The target is the Asp23/Gls24 family envelope stress response protein from Erysipelothrix.

Target sequence: MSNEYVLIQNEKTGLGQIAISNNVINHIVQITVNENDAIFFEDGSGKKSLIVSNENGHVNVDLKVRVKYGKDVERVCRALQNDLQRNIELMVDFSNTSININVVGFKFN

Starting minibinder sequence: SEKEIKRKVAKMSMKQLRKALVRSLDFLQANPDDEEIKLIGKTLYLELVKRDPELRKFKKMFALYGLIDVANQ

The predicted pose of the binder on its target:
Amino acid sequence: MSNEYVLIQNEKTGLGQIAISNNVINHIVQITVNENDAIFFEDGSGKKSLIVSNENGHVNVDLKVRVKYGKDVERVCRALQNDLQRNIELMVDFSNTSININVVGFKFN
Amino acid sequence: SEKEIKRKVAKMSMKQLRKALVRSLDFLQANPDDEEIKLIGKTLYLELVKRDPELRKFKKMFALYGLIDVANQ
Repeated sequence: MSNEYVLIQNEKTGLGQIAISNNVINHIVQITVNENDAIFFEDGSGKKSLIVSNENGHVNVDLKVRVKYGKDVERVCRALQNDLQRNIELMVDFSNTSININVVGFKFN
Repeated sequence: SEKEIKRKVAKMSMKQLRKALVRSLDFLQANPDDEEIKLIGKTLYLELVKRDPELRKFKKMFALYGLIDVANQ
């Protein structure tokens, strides 16, 4: 048993923290959108419809989405913004975020 | 050891736990087969969920990183 064995240590995870955090934020956003029943990524998977960027400690999340036809666009987008900010703060303990939702159309059933 | 990891994790604040878990996930992105980091990350996740059960909403994400086994959930 070695006291040097504590992962809470900086050497394994101290490098590239800002860039690495963007990947975790990306996954949080994907899960949050995929569980929303009124909003869909423009491209289905979010690979091109979701951009997470970090500028000097401020995180921008840019989404291109379609809204389910018949939904109140303003209300569903505001709810998604709130869910995203809450989920990022809950998991990462980080609140310096801007969530930008670009509605590019509607999804029809 | 798993016992020592649990003792150290139990002493950490929520802020420290979140930071350590995020760092573990970022490490596993580049090193997906590191079983030691998976054990540490699993221990962090279980303690975080114990203190704040709302974090269970991220269960699918943690399974993607190999921290938890779908069959054991």

All structures and binding outcomes here are computed predictions, and none has been measured experimentally.

The first variant, Tyr65Gln in the binder's helix 4, is predicted to be damaging. Tyr65 lies against the target's His27 and hydrogen-bonds to it, whereas with glutamine the binder cannot be placed reliably. Glutamine can also form hydrogen bonds, so the ring's surface or reach is probably what is missed. The starting sequence remains the working design.

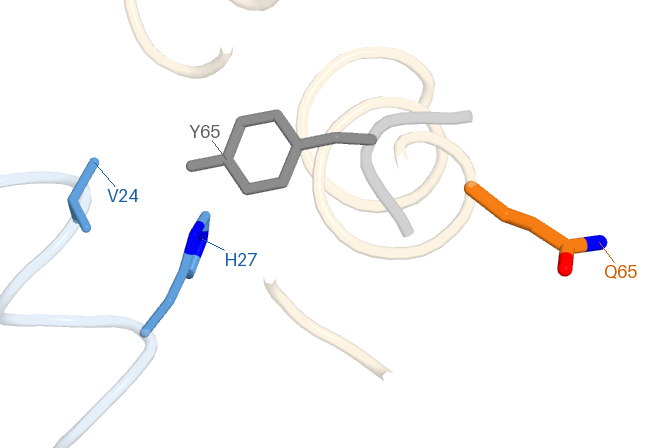
Tyr65Gln, overlaid on the earlier pose, with the old side chain gray, the new one orange and the target's Val24 and His27 blue. Here and below, any dashes link polar atoms that lie close in one sampled model; the text counts only contacts that most of the models share.

Lys57Glu, also in helix 4, is predicted to be damaging. Lys57 sits near the like charge of the target's Arg86, which might seem to invite an acid, but it also hydrogen-bonds to the target's Asn87. The variant has no dependable binding mode, suggesting that this bond matters more than relief of the repulsion.

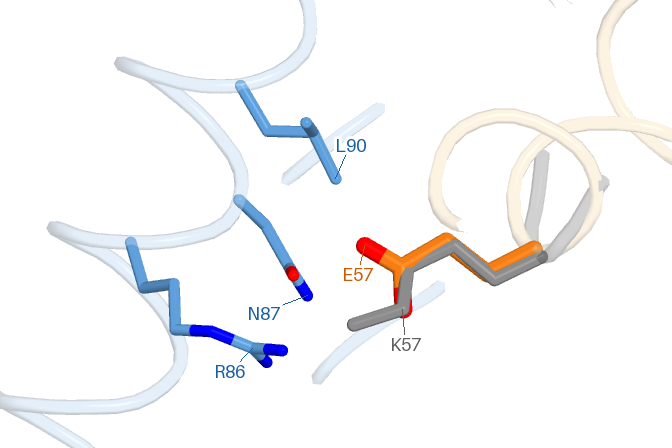
Lys57Glu, overlaid on the earlier pose, beside the target's Arg86, Asn87 and Leu90.

In helix 2, Ala20Ser is predicted to be advantageous. Alanine makes no consistent contact, while serine hydrogen-bonds to the backbone of the target's Val6 and Ile8 and rests against Leu7 between them. A small hydroxyl group plausibly suits the accessible backbone where the target's first helix gives way to a loop. The binder's Met12 and Gln16 also gain contact with target Gln9, and its Asp26 with target Ser21. Although binder Arg18 loses a hydrogen bond to the backbone of target Leu90, and binder Glu54 its salt bridge to target Arg86, this variant becomes the working design.

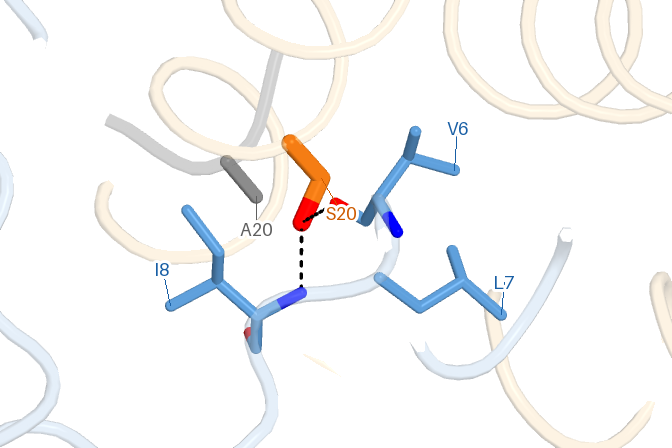
Ala20Ser with the target's Val6, Leu7 and Ile8.

At the neighboring position, Lys19Leu is predicted to be damaging. Lysine only grazes the target's Ile8, Thr13 and Leu15, and leucine settles against Ile8. The binder regains its Glu54 salt bridge but loses the contact between its Met12 and target Gln9. These exchanges do not readily explain the decline.

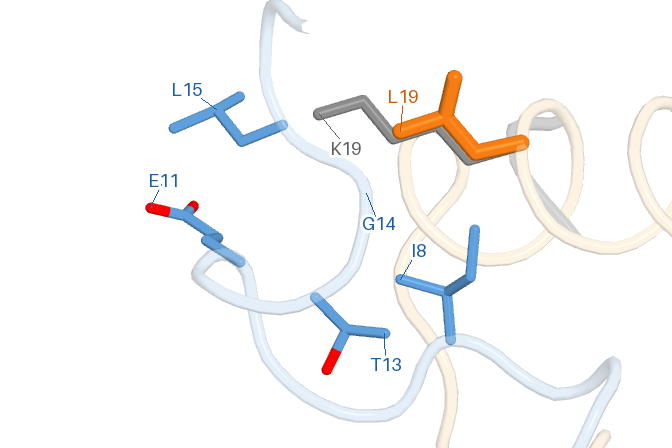
Lys19Leu near the target's Ile8, Thr13 and Leu15.

The prediction for Arg23Leu, one turn along helix 2, is damaging too. Arginine lies across the target's Val6 and Ile8, whereas leucine merely brushes Val6, Gln9 and Asn10. The binder's Met12 and Gln16 both leave target Gln9, although its Glu54 salt bridge returns. Arginine's long, flexible chain may follow this surface better than a shorter, branched one.

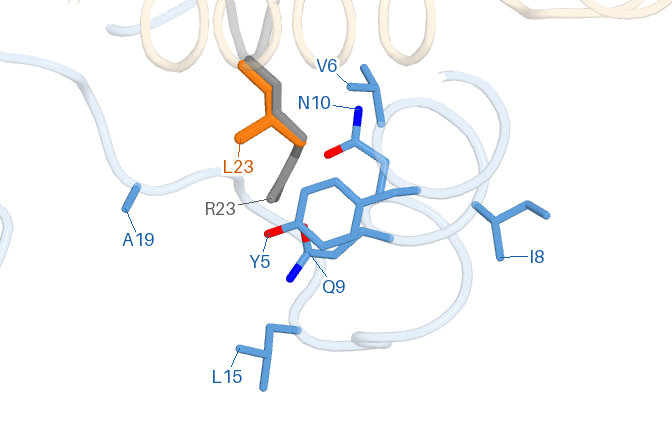
Arg23Leu among the target's Val6, Ile8, Gln9 and Asn10.

Tyr65Glu is predicted to be severely damaging. Without the ring and hydroxyl that engage the target's His27, the complex has no well-defined arrangement. An acid can in principle pair with histidine, but here it seems no more able than glutamine to stand in for tyrosine.

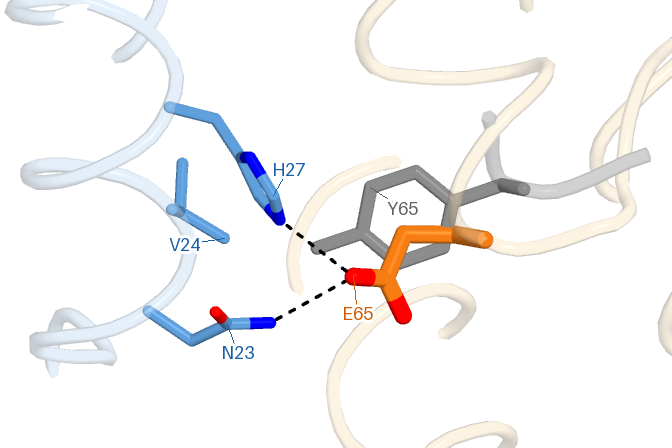
Tyr65Glu beside the target's Asn23, Val24 and His27.

Back in helix 2, Arg23Val is predicted to be highly damaging, and the binder's position becomes uncertain. Valine is probably too short to reproduce arginine's packing against the target's Val6 and Ile8. It also branches next to the backbone, which is generally unfavorable in a helix.

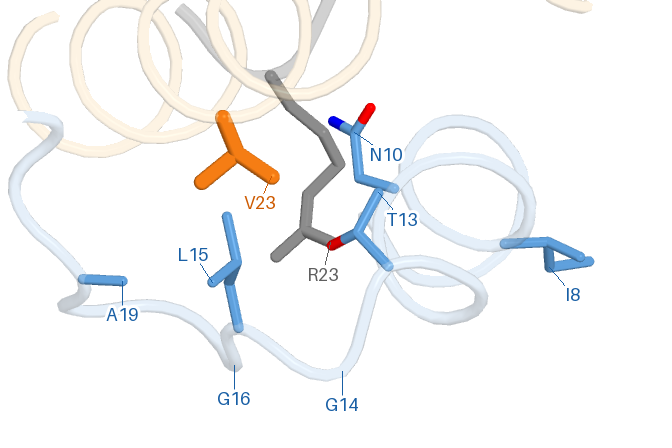
Arg23Val near the target's Ile8, Asn10 and Leu15.

For Met61Ala in helix 4, the predicted effect is severely damaging. Methionine reaches the target's His27, Ile28 and Ile31 on one helix and Met91 on another. Alanine offers only a methyl group, and no reliable complex emerges, presumably because this largely hydrophobic patch is left unfilled.

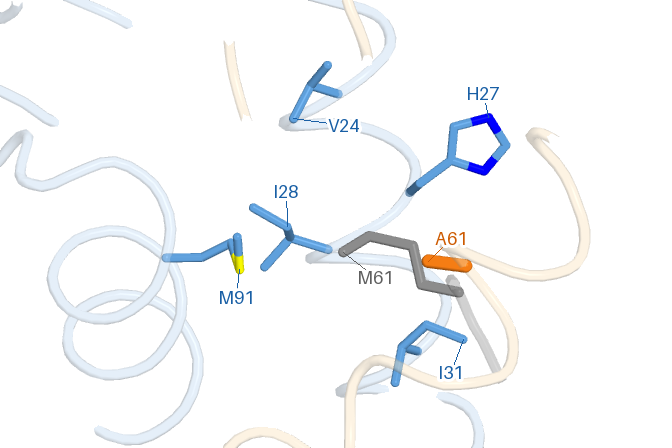
Met61Ala with the target's His27, Ile28, Ile31 and Met91.

Arg23Pro is predicted to be damaging. It removes the side chain that covers the target's Val6 and Ile8 and leaves the docking in doubt. Proline may also disturb helix 2, though the contacts do not explain why it costs less than valine. What all three replacements share is the loss of arginine's length and charge.

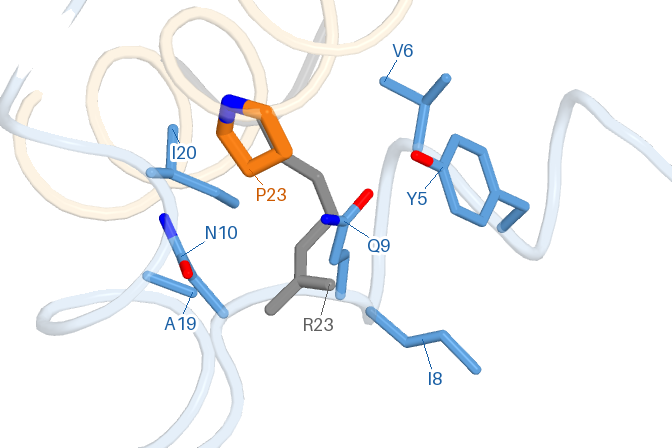
Arg23Pro near the target's Val6, Ile8 and Gln9.

Met61Asn comes out as strongly damaging in the prediction, with no settled placement of the binder. Asparagine is larger than alanine, but its short, polar amide is probably a poor partner for the target's Ile28, Ile31 and Met91, all of which methionine touches.

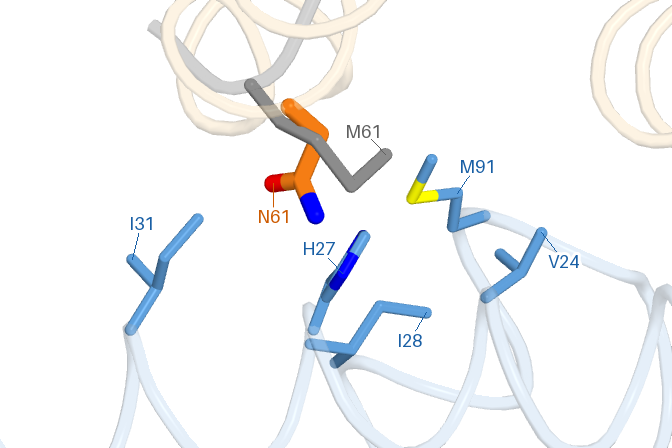
Met61Asn facing the target's His27, Ile28, Ile31 and Met91.

Leu21Tyr, in helix 2, is predicted to be severely damaging. Leucine nestles against the target's Met91, while the tyrosine variant cannot be docked with confidence. The space may suit a medium aliphatic side chain and be unable to accommodate a rigid ring with a polar tip.

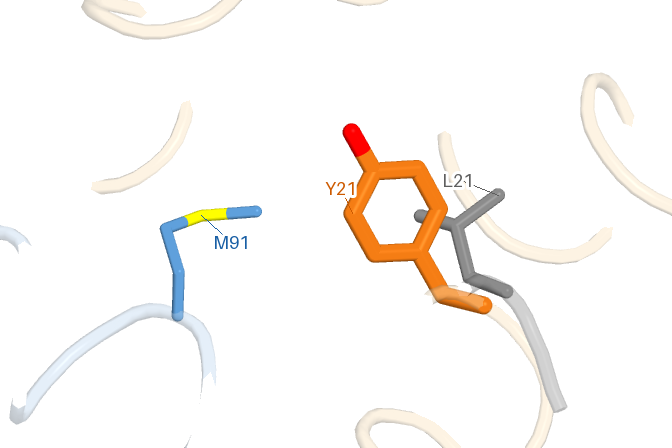
Leu21Tyr beside the target's Met91.

In helix 4, Leu55Glu is predicted to be highly damaging. Leu55 makes a hydrophobic contact with the target's Leu90, and glutamate leaves no trustworthy bound arrangement. The likely cost is that of drawing a charged group out of water and onto a nonpolar surface.

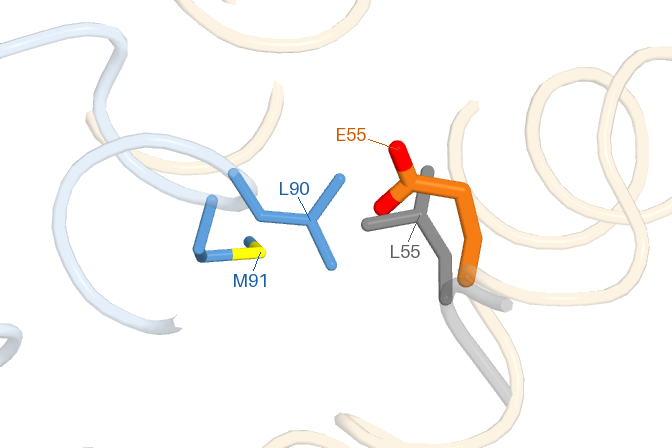
Leu55Glu, overlaid on the earlier pose, with the target's Leu90 and Met91.

Tyr65Gln, now made in the working design that carries Ser20, is predicted to be severely damaging. The binding mode again becomes uncertain once tyrosine's packing and hydrogen bond to target His27 are removed. The added bonds from helix 2 apparently cannot make up for this anchor in helix 4.

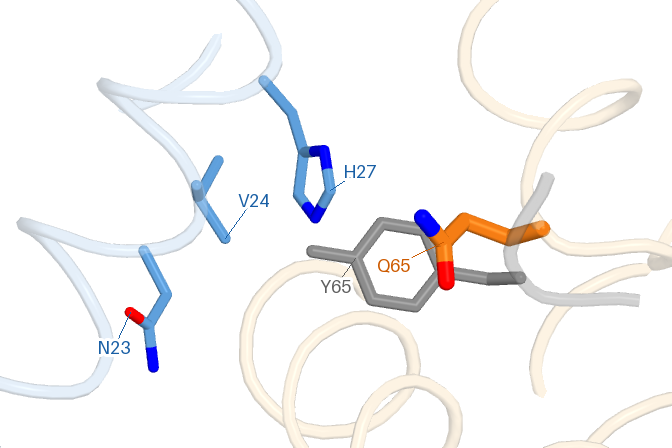
Tyr65Gln with the target's Asn23, Val24 and His27.

The prediction for Phe62Gly is strongly damaging. Phenylalanine leans on the target's Met91, and with glycine the binder finds no clear seat. Removing the whole side chain probably leaves a cavity, and glycine's flexibility may loosen helix 4 as well.

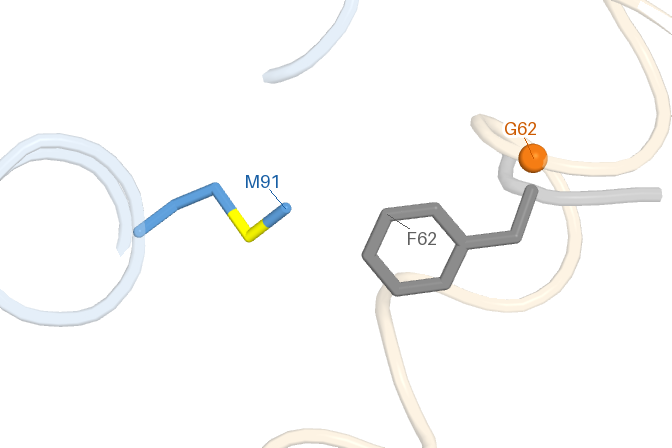
Phe62Gly next to the target's Met91.

Leu55Phe is predicted to be advantageous. Where leucine touches only the target's Leu90 in the working design, phenylalanine reaches both Leu90 and Met91. Binder Lys57 also gains packing against target Asn87, while binder Asp26 loses its packing against target Ser21. Together with the glutamate result, this suggests that position 55 favors a generous nonpolar surface. Phe55 joins Ser20 in the working design.

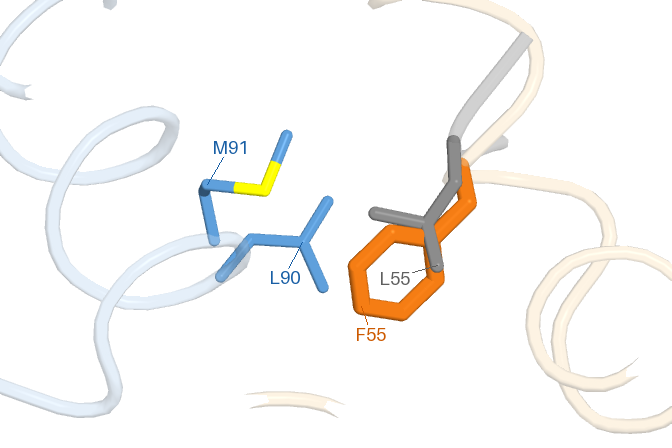
Leu55Phe with the target's Leu90 and Met91.

For Phe62Met, the predicted effect is advantageous. Methionine only skims the target's Met91, against which phenylalanine was packed, and the binder's Phe55 loses its own contact with that residue, so the contacts do not account for the gain. A flexible hydrophobic chain may fit the surroundings more easily while keeping bulk that glycine lacks. Met62 is carried forward with Ser20 and Phe55.

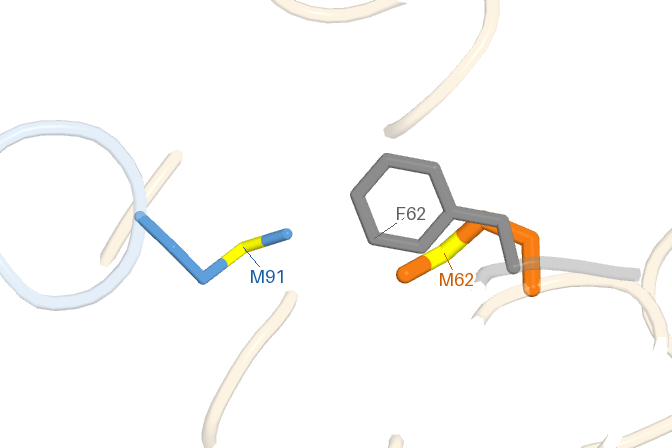
Phe62Met next to the target's Met91.

Phe58Leu, in helix 4, is predicted to be severely damaging, even though leucine touches the same target residues: Asn87, Leu90 and Met91. The differences lie elsewhere. The binder loses packing from Arg18 to target Asp93 and from Val22 to target Val92, along with the hydrogen bond from Lys57 to target Asn87. Its Val22 and Glu36 instead meet the target's Ile20 and Asn3, respectively. The larger ring may set how the binder sits on the target, holding neighboring contacts in place.

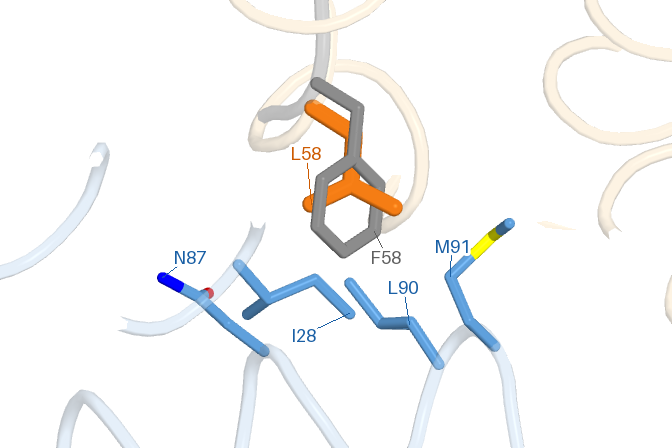
Phe58Leu among the target's Ile28, Asn87, Leu90 and Met91.

Met61Pro is predicted to be highly damaging. Methionine spans the target's His27, Ile28 and Ile31, but proline reaches only Ile31, and renewed contact between binder Phe55 and target Met91 does not compensate. Proline may strain helix 4, yet alanine and asparagine also fare very poorly, which points to the loss of a long hydrophobic side chain as the common cause.

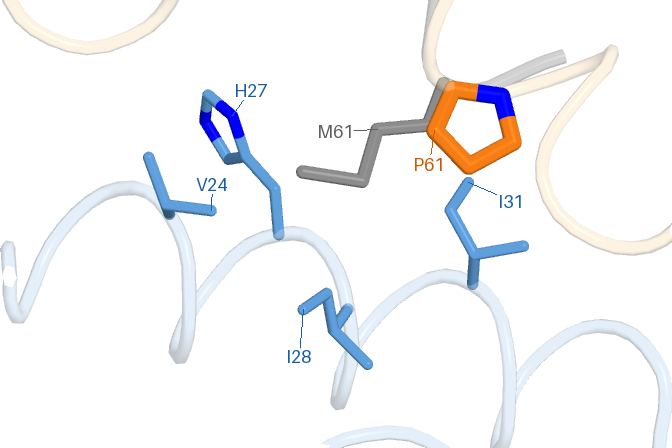
Met61Pro facing the target's Val24, His27, Ile28 and Ile31.

In helix 1, Lys8Tyr is predicted to be tolerated, with essentially no change. Lysine makes only a glancing contact with the target's Glu4, and tyrosine makes no lasting one, so the position appears peripheral. The working design keeps Lys8.

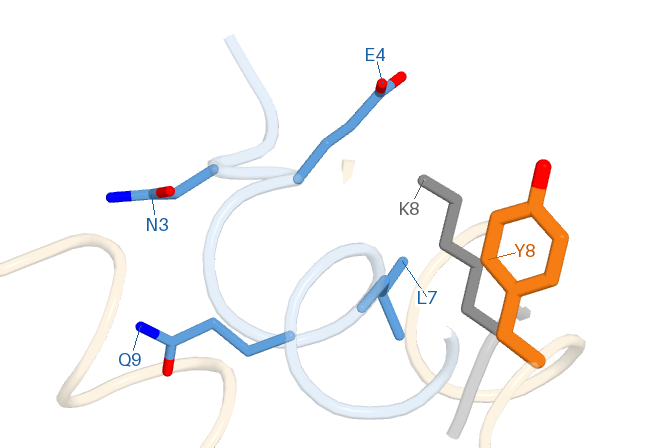
Lys8Tyr near the target's Asn3, Glu4, Leu7 and Gln9.

The best design overall is Ala20Ser + Leu55Phe + Phe62Met. It is predicted to be far better than the start, and its interface is modelled with confidence.

Final sequence: SEKEIKRKVAKMSMKQLRKSLVRSLDFLQANPDDEEIKLIGKTLYLELVKRDPEFRKFKKMMALYGLIDVANQ

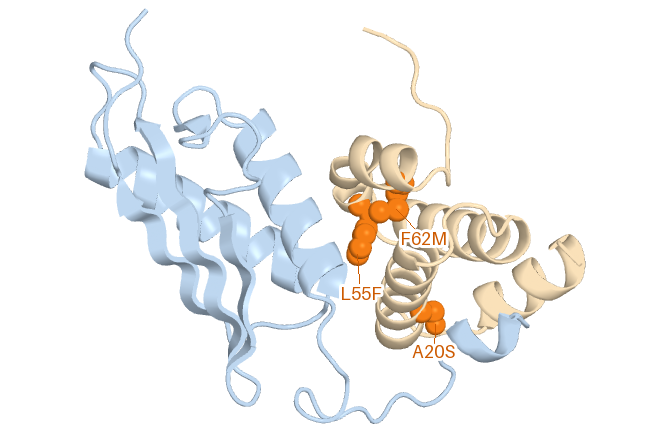
The final complex, with the target pale blue, the binder pale orange and side chains that differ from the start as orange spheres.

The predictions favor a binder that covers two helical patches of the target, one around Leu90 and Met91 and the other around His27, Ile28 and Ile31, with substantial, mostly nonpolar side chains. On the binder, this means leucine at 21, phenylalanine at 55 and 58, a long methionine at 61 and a tyrosine at 65 that both packs and hydrogen-bonds. Methionine is preferred at 62 despite its slight contact. At the polar rim, binder Lys57 bonds to target Asn87, and the final model pairs binder Glu54 and Arg18 with target Arg86 and Asp93, respectively, though neither of these salt bridges is tested by direct mutation.

Along the target's Val6 to Ile8 stretch, the favored binder residues are a small hydrogen-bonding serine at 20 and a long arginine at 23, with lysine preferred to leucine at 19. The changes to avoid are shortening the side chains at 23, 58, 61 or 65, placing an acid at 55, 57 or 65, enlarging Leu21 to tyrosine, and replacing helical contact residues with proline or glycine.